Mutating a nanobody against a Bacteroidales 7,8-dihydroneopterin aldolase

The target, 7,8-dihydroneopterin aldolase from Bacteroidales, possibly a single domain of it, had this sequence: MKTIEIALSDLHFHARHGVFKQENIVGNEFIVALNVRIPFTDGIDDDDLDATISYADLYDIIADEMKRPRKLLETVANDICLRICGKWPQILSGEITICKSTPPIPGITGSASVRLFF

The starting binder, a 122-residue nanobody, had this one: EVQLQASGGGFVQPGGSLRLSCAASGSTFGILHIGWFRQAPGKEREFVSAINIMGPPYSYYADSVKGRFTISRDNSKNTVYLQMNSLRAEDTATYYCAPVDIEKETPSYGYWGQGTQVTVSS

The two are predicted to dock like this:
Amino acid sequence: MKTIEIALSDLHFHARHGVFKQENIVGNEFIVALNVRIPFTDGIDDDDLDATISYADLYDIIADEMKRPRKLLETVANDICLRICGKWPQILSGEITICKSTPPIPGITGSASVRLFF
Amino acid sequence: EVQLQASGGGFVQPGGSLRLSCAASGSTFGILHIGWFRQAPGKEREFVSAINIMGPPYSYYADSVKGRFTISRDNSKNTVYLQMNSLRAEDTATYYCAPVDIEKETPSYGYWGQGTQVTVSS
């Protein structure tokens, strides 16, 4: 079938997710990406706003969940997934990545991330 | 881990109707769609229909069954139904329910459970 991918890339958040107390107090910088796939329908041919998913609405869900501290990034990713799929039943599949830019691991020079495929 | 149990198969005359049930137990975590596949003897498995499991209902049908089959769900019973009307001899097959990858028209995660036999007598 013909499909459309709607994507948000390189979303920056300051948030307090993590298992260490210092992370929950000071916070970390996170980079989030989301893509979802939907069917290409006749409404898109007709320039109908209701035939697609607003990336502004997707952003609002992501931003809201990033405000609520969780121990696991997997939990954050899953909560976002459940909300978007519950709101837009036409979602065929998607992918969310949550990257912690400076993980509190001694000696690390890179980042750590979780990716949920749905 | 989800377990999907297909039931409701049987013998029916051409033009008749039959309703299949797919009862889910265990966790549906990470599953977006549940639906039906069928396989006749000596033929490849083919996609029949699917429905989303979260939010308002959104359904998919193979062209060969559009207008004759209706998929539905009852989330209070964790069950997906396939109402098959105007049955034809070519609908004779073993019917399987599974998590569905809609784009590929294949079971997700290689899932392949027990089937239920539908026989349309000619």

The site ran from a target helix bearing N78, L82 and C85, through a loop around P89, to strands bearing T3, R37, L92 and F118. From the binder's CDR1, F29 rested on N78, L32 on C85 and F118, and H33 on L92. In CDR2, M54 lay against L82 and C85, P56 against P89, and Y58 against P89 and Q90. Framework Y60 met L92. In CDR3, I102 touched M1 and L92, while E103 touched T3 and L92 and formed a salt bridge with R37.

Residues are numbered sequentially along each chain, not by an antibody scheme, and all mutations are in the binder. Every structure and binding effect here was computed, not measured.

Relative to the running best, initially the starting nanobody, F29E, L32Q and E103I greatly weakened the predicted association. The model could not place this design reliably. Polar side chains had replaced the hydrophobic ones facing target N78, C85 and F118, and isoleucine could not pair with R37. Any of these might have been costly.

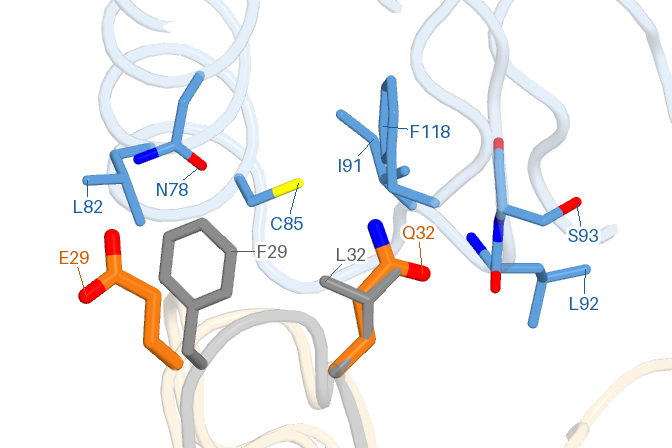
L32Q and F29E laid onto the earlier pose near target N78, C85 and F118, with old side chains gray, new ones orange and target residues blue. Here and below, any dashes link polar atoms that lie close in one sampled model; the text goes by what most predictions agree on, which may be fewer bonds.

With N52R, P56G and I102A, predicted affinity declined from the running best, and no dependable pose emerged. N52 had only grazed target P89, and arginine may have been too large there. Glycine removed the proline ring beside P89, and alanine shortened the side chain that had reached M1 and L92.

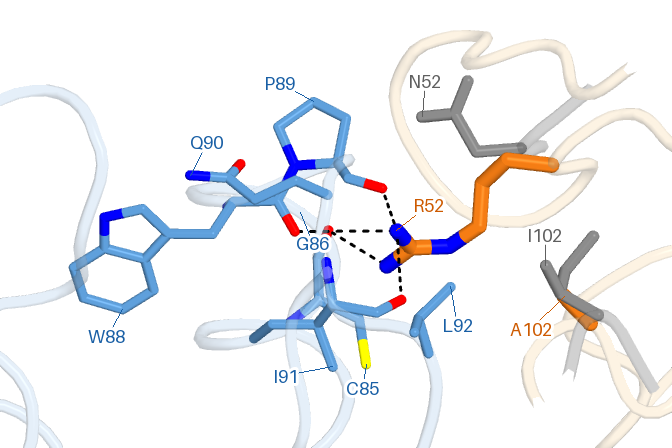
N52R and I102A near target C85, P89 and L92.

The binder bearing only N52R and P56G was predicted to engage the target far less tightly than the running best. Changing these two neighbors of target P89 was thus enough to do harm. Oddly, keeping I102 gave a poorer result than alanine had, and with both poses uncertain, contacts could not explain why.

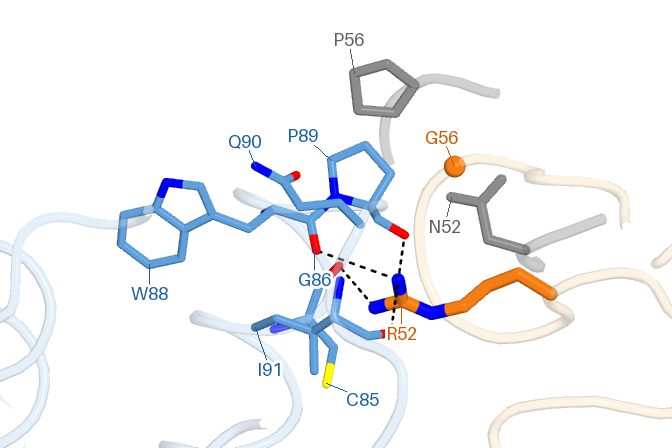
N52R and P56G near target C85, G86 and P89.

Against the running best, F29Y, P56R and I102H sharply weakened the modelled association, leaving no trustworthy pose. Each mutation added polarity: a hydroxyl near target N78, a charge beside P89, and an imidazole against M1 and L92. The last two faced nonpolar side chains, a plausible mismatch.

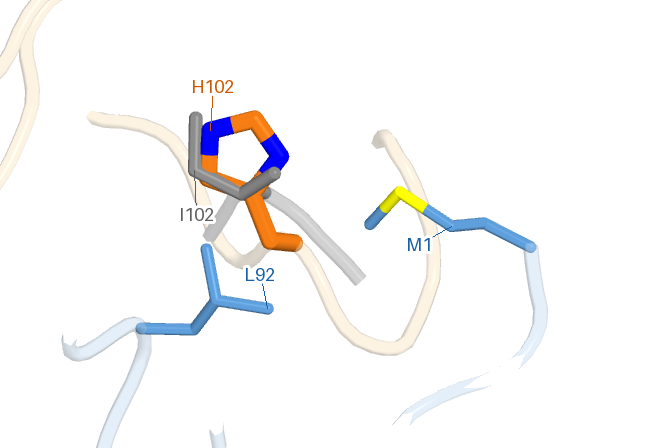
I102H beside target M1 and L92.

For F29A, H33Y and E103D, predicted affinity fell far below the running best. The binding geometry was unresolved. Alanine gave up the ring on target N78, and tyrosine needed more room at L92. Aspartate kept the charge but, being one methylene shorter, may have struggled to reach R37.

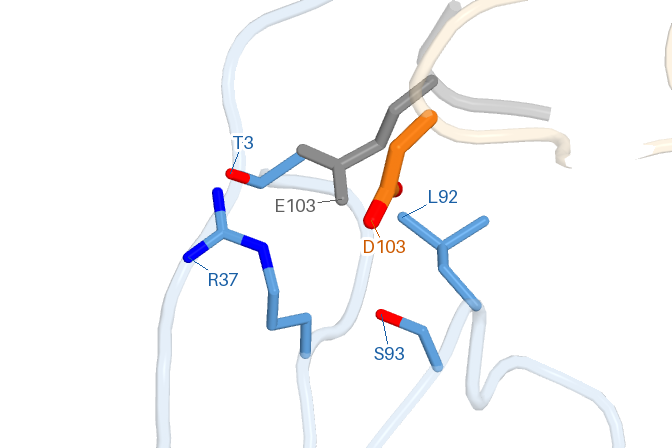
E103D overlaid on the earlier pose near target T3 and R37.

The design carrying L32I, P56I and Y58L was expected to bind much less tightly than the running best, and it found no convincing placement. All the new side chains were hydrophobic, so shape may have mattered: isoleucine branches nearer the backbone than leucine and could fit differently against target C85 and F118. Both changes beside P89 were equally suspect.

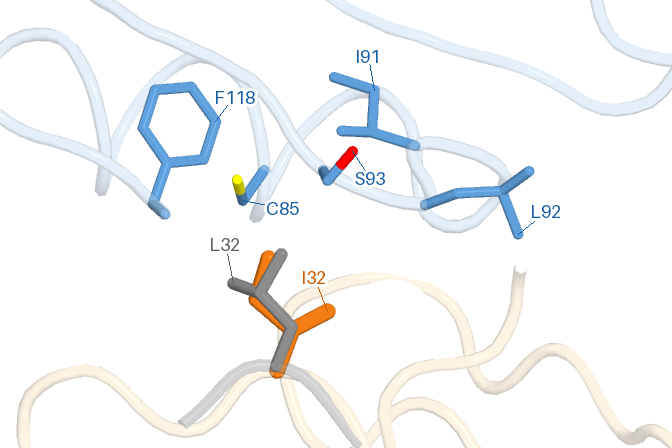
L32I overlaid on the earlier pose near target C85 and F118.

Compared with the running best, N52H and P56L weakened the predicted association. H52 lay against target P89 and hydrogen-bonded to the backbone of P89 and I91, whereas L56 made no lasting contact. The binder shifted, bringing M54 onto G86 and letting binder D101 form a salt bridge with R37 and a hydrogen bond with S93. Meanwhile L32 left C85, H33 left L92, and M54 left L82. The new polar bonds apparently did not repay the lost packing.

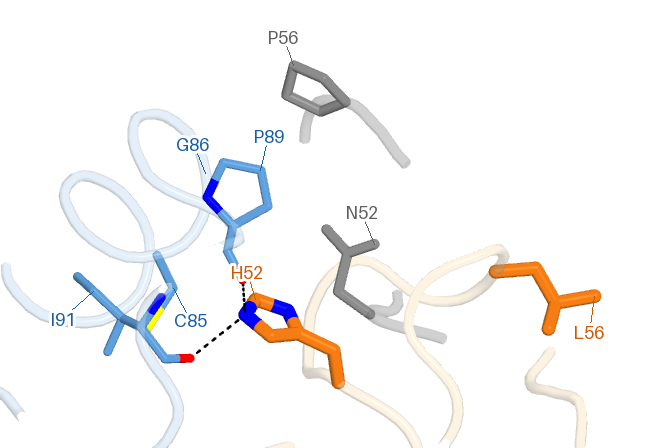
N52H and P56L near target P89 and I91.

Y58R with E103P brought a steep decline in predicted affinity from the running best, with no reliable pose. Arginine put a charge where tyrosine had covered target P89 and Q90. Proline removed the acid paired with R37 and probably constrained CDR3 as well.

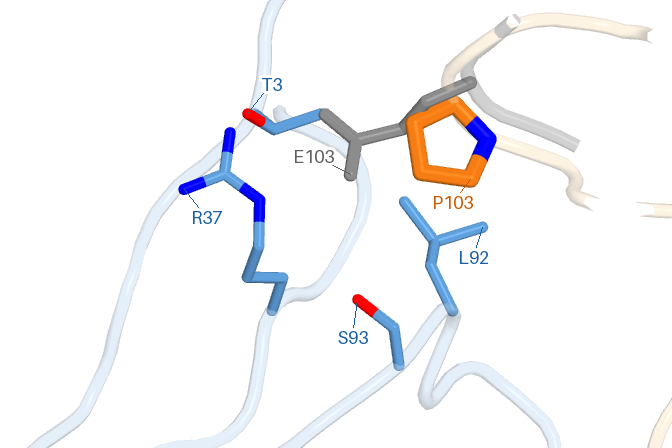
E103P overlaid on the earlier pose near target T3 and R37.

The binder bearing F29S and M54Y was predicted to engage the target about as tightly as the running best, which stayed in place. S29 lost the contact with target N78, while Y54 covered L82 and C85 as methionine had. The helix evidently had room for a ring there. Either both mutations mattered little, or their effects cancelled.

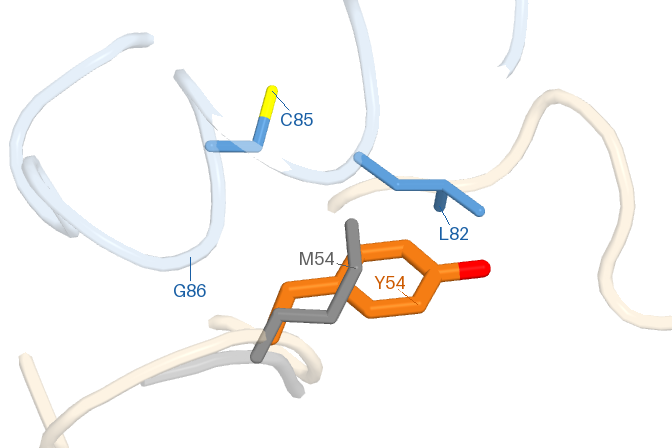
M54Y beside target L82, C85 and G86.

Relative to the running best, N52H, P56A and Y58N greatly weakened the computed association, and the pose was uncertain. All three positions had bordered target P89. Enlarging one while shrinking the others, and making position 58 more polar, may have spoiled the fit around that proline.

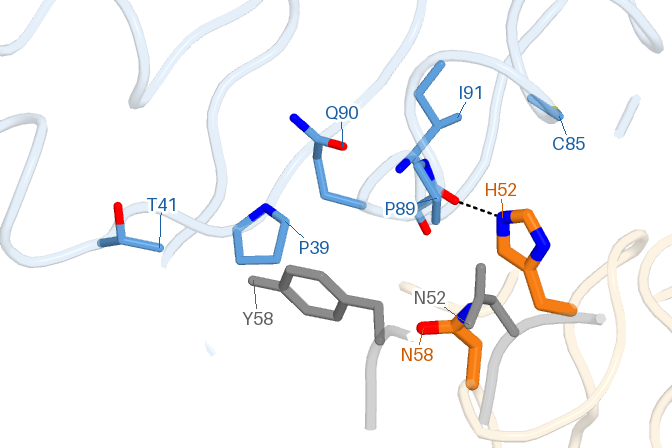
N52H and Y58N near target P89 and Q90.

With F29L and Y58V, predicted affinity improved on the running best, and both mutations were carried forward. L29 kept target N78 and also reached L116. V58 held P89 but gave up Q90, and E103 came off L92. An extra hydrophobic contact at L116 or a neater fit at P89 could explain the gain, though this design could not separate them.

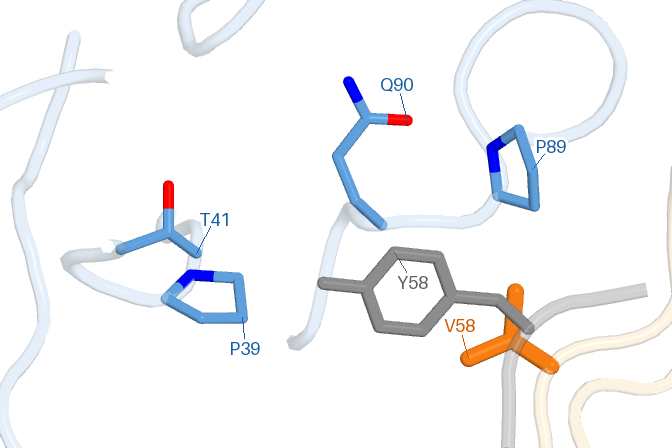
Y58V near target P89 and Q90.

The binder bearing L29V and L32P was predicted to engage the target far less tightly than the new running best, and could not be placed with confidence. Valine shortened the reach toward target N78 and L116. Proline removed the leucine spanning C85 and F118 and may have distorted CDR1.

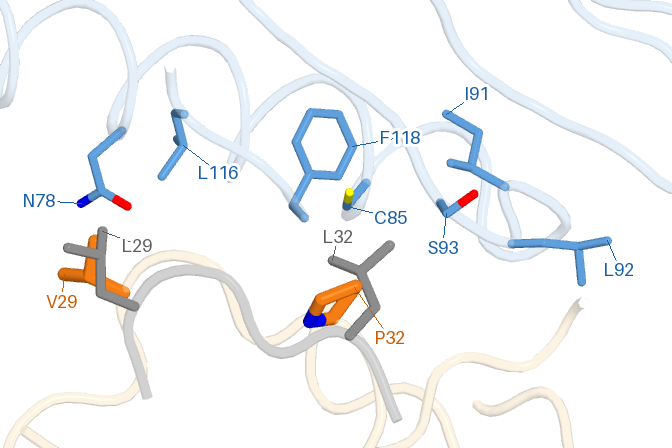
L32P and L29V near target N78, C85, L116 and F118.

Against the running best, N52H and P56A severely weakened the modelled association. Yet H52 now lay against target C85 and P89, and A56 still touched P89 as proline had. These contacts did not explain the loss. Every design with a larger residue at 52 had fared worse, although always alongside a change at 56.

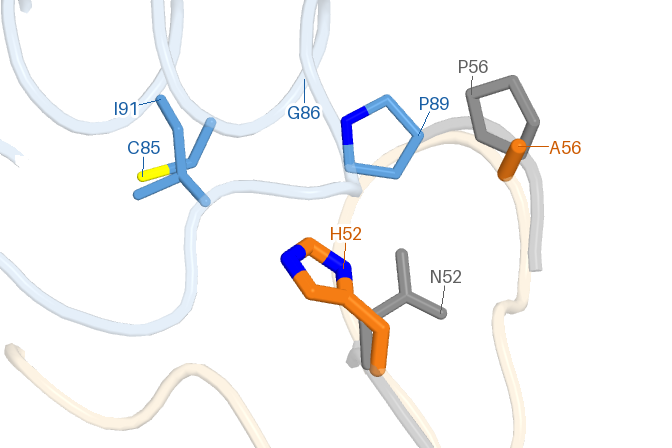
N52H and P56A near target C85 and P89.

For L29M, H33D and E103D, predicted affinity dropped far below the running best, and no credible pose remained. In the running best, E103 hydrogen-bonded to target T3 and both lay against and paired with R37, an arrangement a shorter acid might miss. D33 also set a charge beside hydrophobic L92, while methionine offered N78 and L116 a more flexible partner.

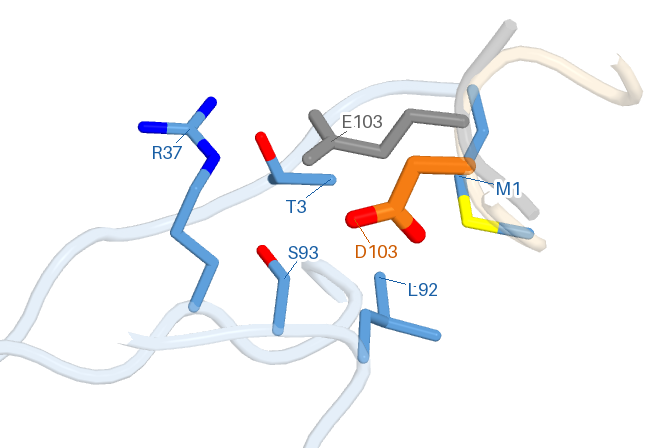
E103D overlaid on the earlier pose near target T3 and R37.

The design carrying H33T and Y109L was expected to bind much less tightly than the running best. Its placement was again doubtful. H33 had rested on target L92, whereas Y109 had merely brushed F117. That made the lost histidine the likelier cause, though the tyrosine may have supported CDR3 itself.

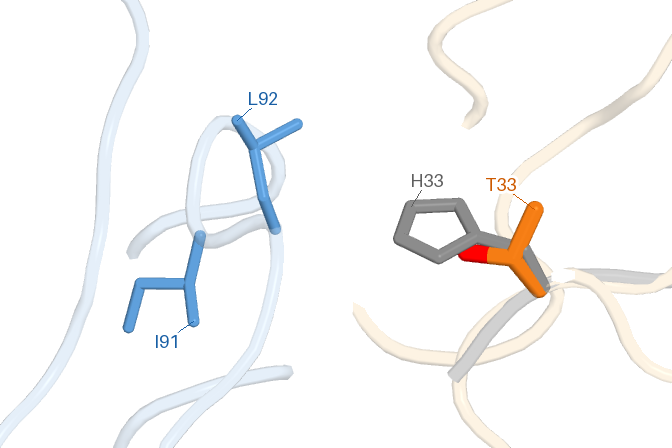
H33T overlaid on the earlier pose near target I91 and L92.

Relative to the running best, L29V and G30R weakened the predicted association. V29 lost target L116 and only skimmed N78. R30 reached L116 instead, where glycine had lightly touched F117 and F118. Arginine may have been a poor substitute for leucine on that hydrophobic residue, or the loop may have needed glycine's flexibility.

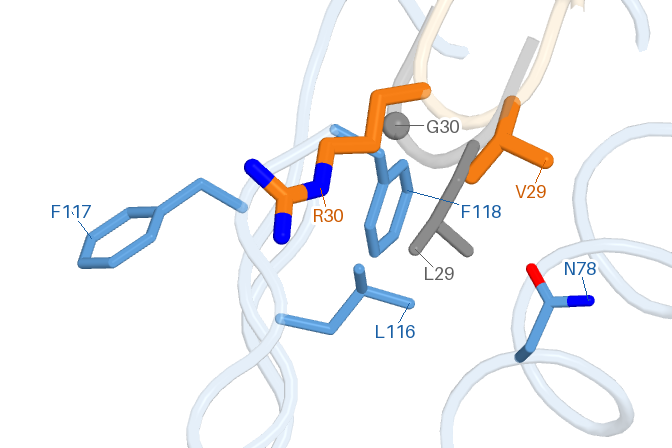
G30R and L29V near target N78, L116, F117 and F118.

L29F, M54I and P56G raised predicted affinity above the running best, and all were kept. The restored F29 touched both target N78 and L116, so that reach was not peculiar to leucine. I54 retained L82 and C85, and G56 only brushed P89. A less flexible side chain on the helix or a more pliable CDR2 might have helped, but neither was isolated. Glycine's acceptability here suggested that arginine had been the problem in the N52R and P56G pair, although the background differed.

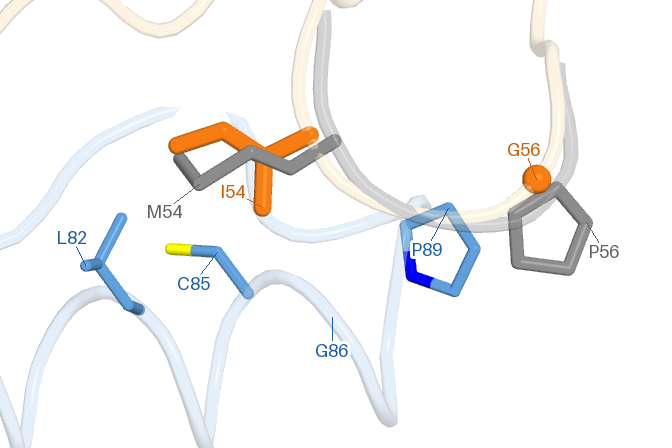
M54I and P56G near target L82, C85 and P89.

That design was the best overall, differing from the start by M54I, P56G and Y58V. It was predicted to bind far better than the starting nanobody, with moderate confidence in the modelled interface. Its sequence was: EVQLQASGGGFVQPGGSLRLSCAASGSTFGILHIGWFRQAPGKEREFVSAINIIGGPVSYYADSVKGRFTISRDNSKNTVYLQMNSLRAEDTATYYCAPVDIEKETPSYGYWGQGTQVTVSS

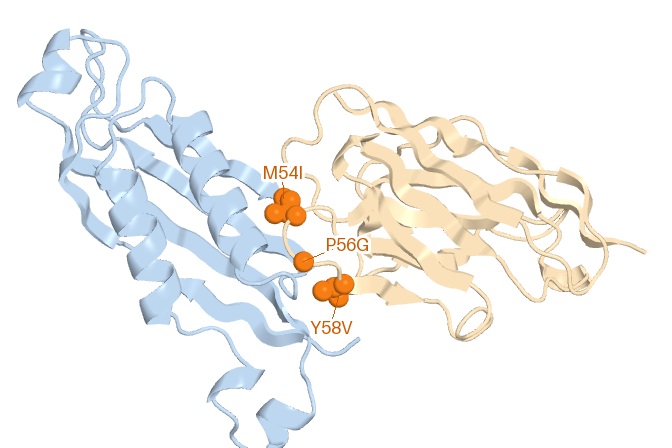
The whole final complex, with the target pale blue, the binder pale orange and side chains that differ from the start as orange spheres.

The predictions favored a mostly hydrophobic interface with a charged anchor. On the binder, that meant phenylalanine or leucine at 29 for target N78 and L116, though serine was tolerated alongside Y54, and leucine at 32 for C85 and F118. Position 54 suited a hydrophobic side chain on L82 and C85, with isoleucine in the best design. Near P89, the favored combination was compact: N52, G56 and V58. H33, Y60 and I102 surrounded target L92, although Y60 was never varied and the need for I102 remained unclear. Glutamate at 103 supplied the charge and length to meet R37 and T3.

The predictions disfavored designs that enlarged 52, replaced L32, H33 or E103, or put charges against the nonpolar surface, and new polar bonds did not appear to compensate for displaced packing. Because every design combined mutations, these preferences were firmer for the combinations than for any single position.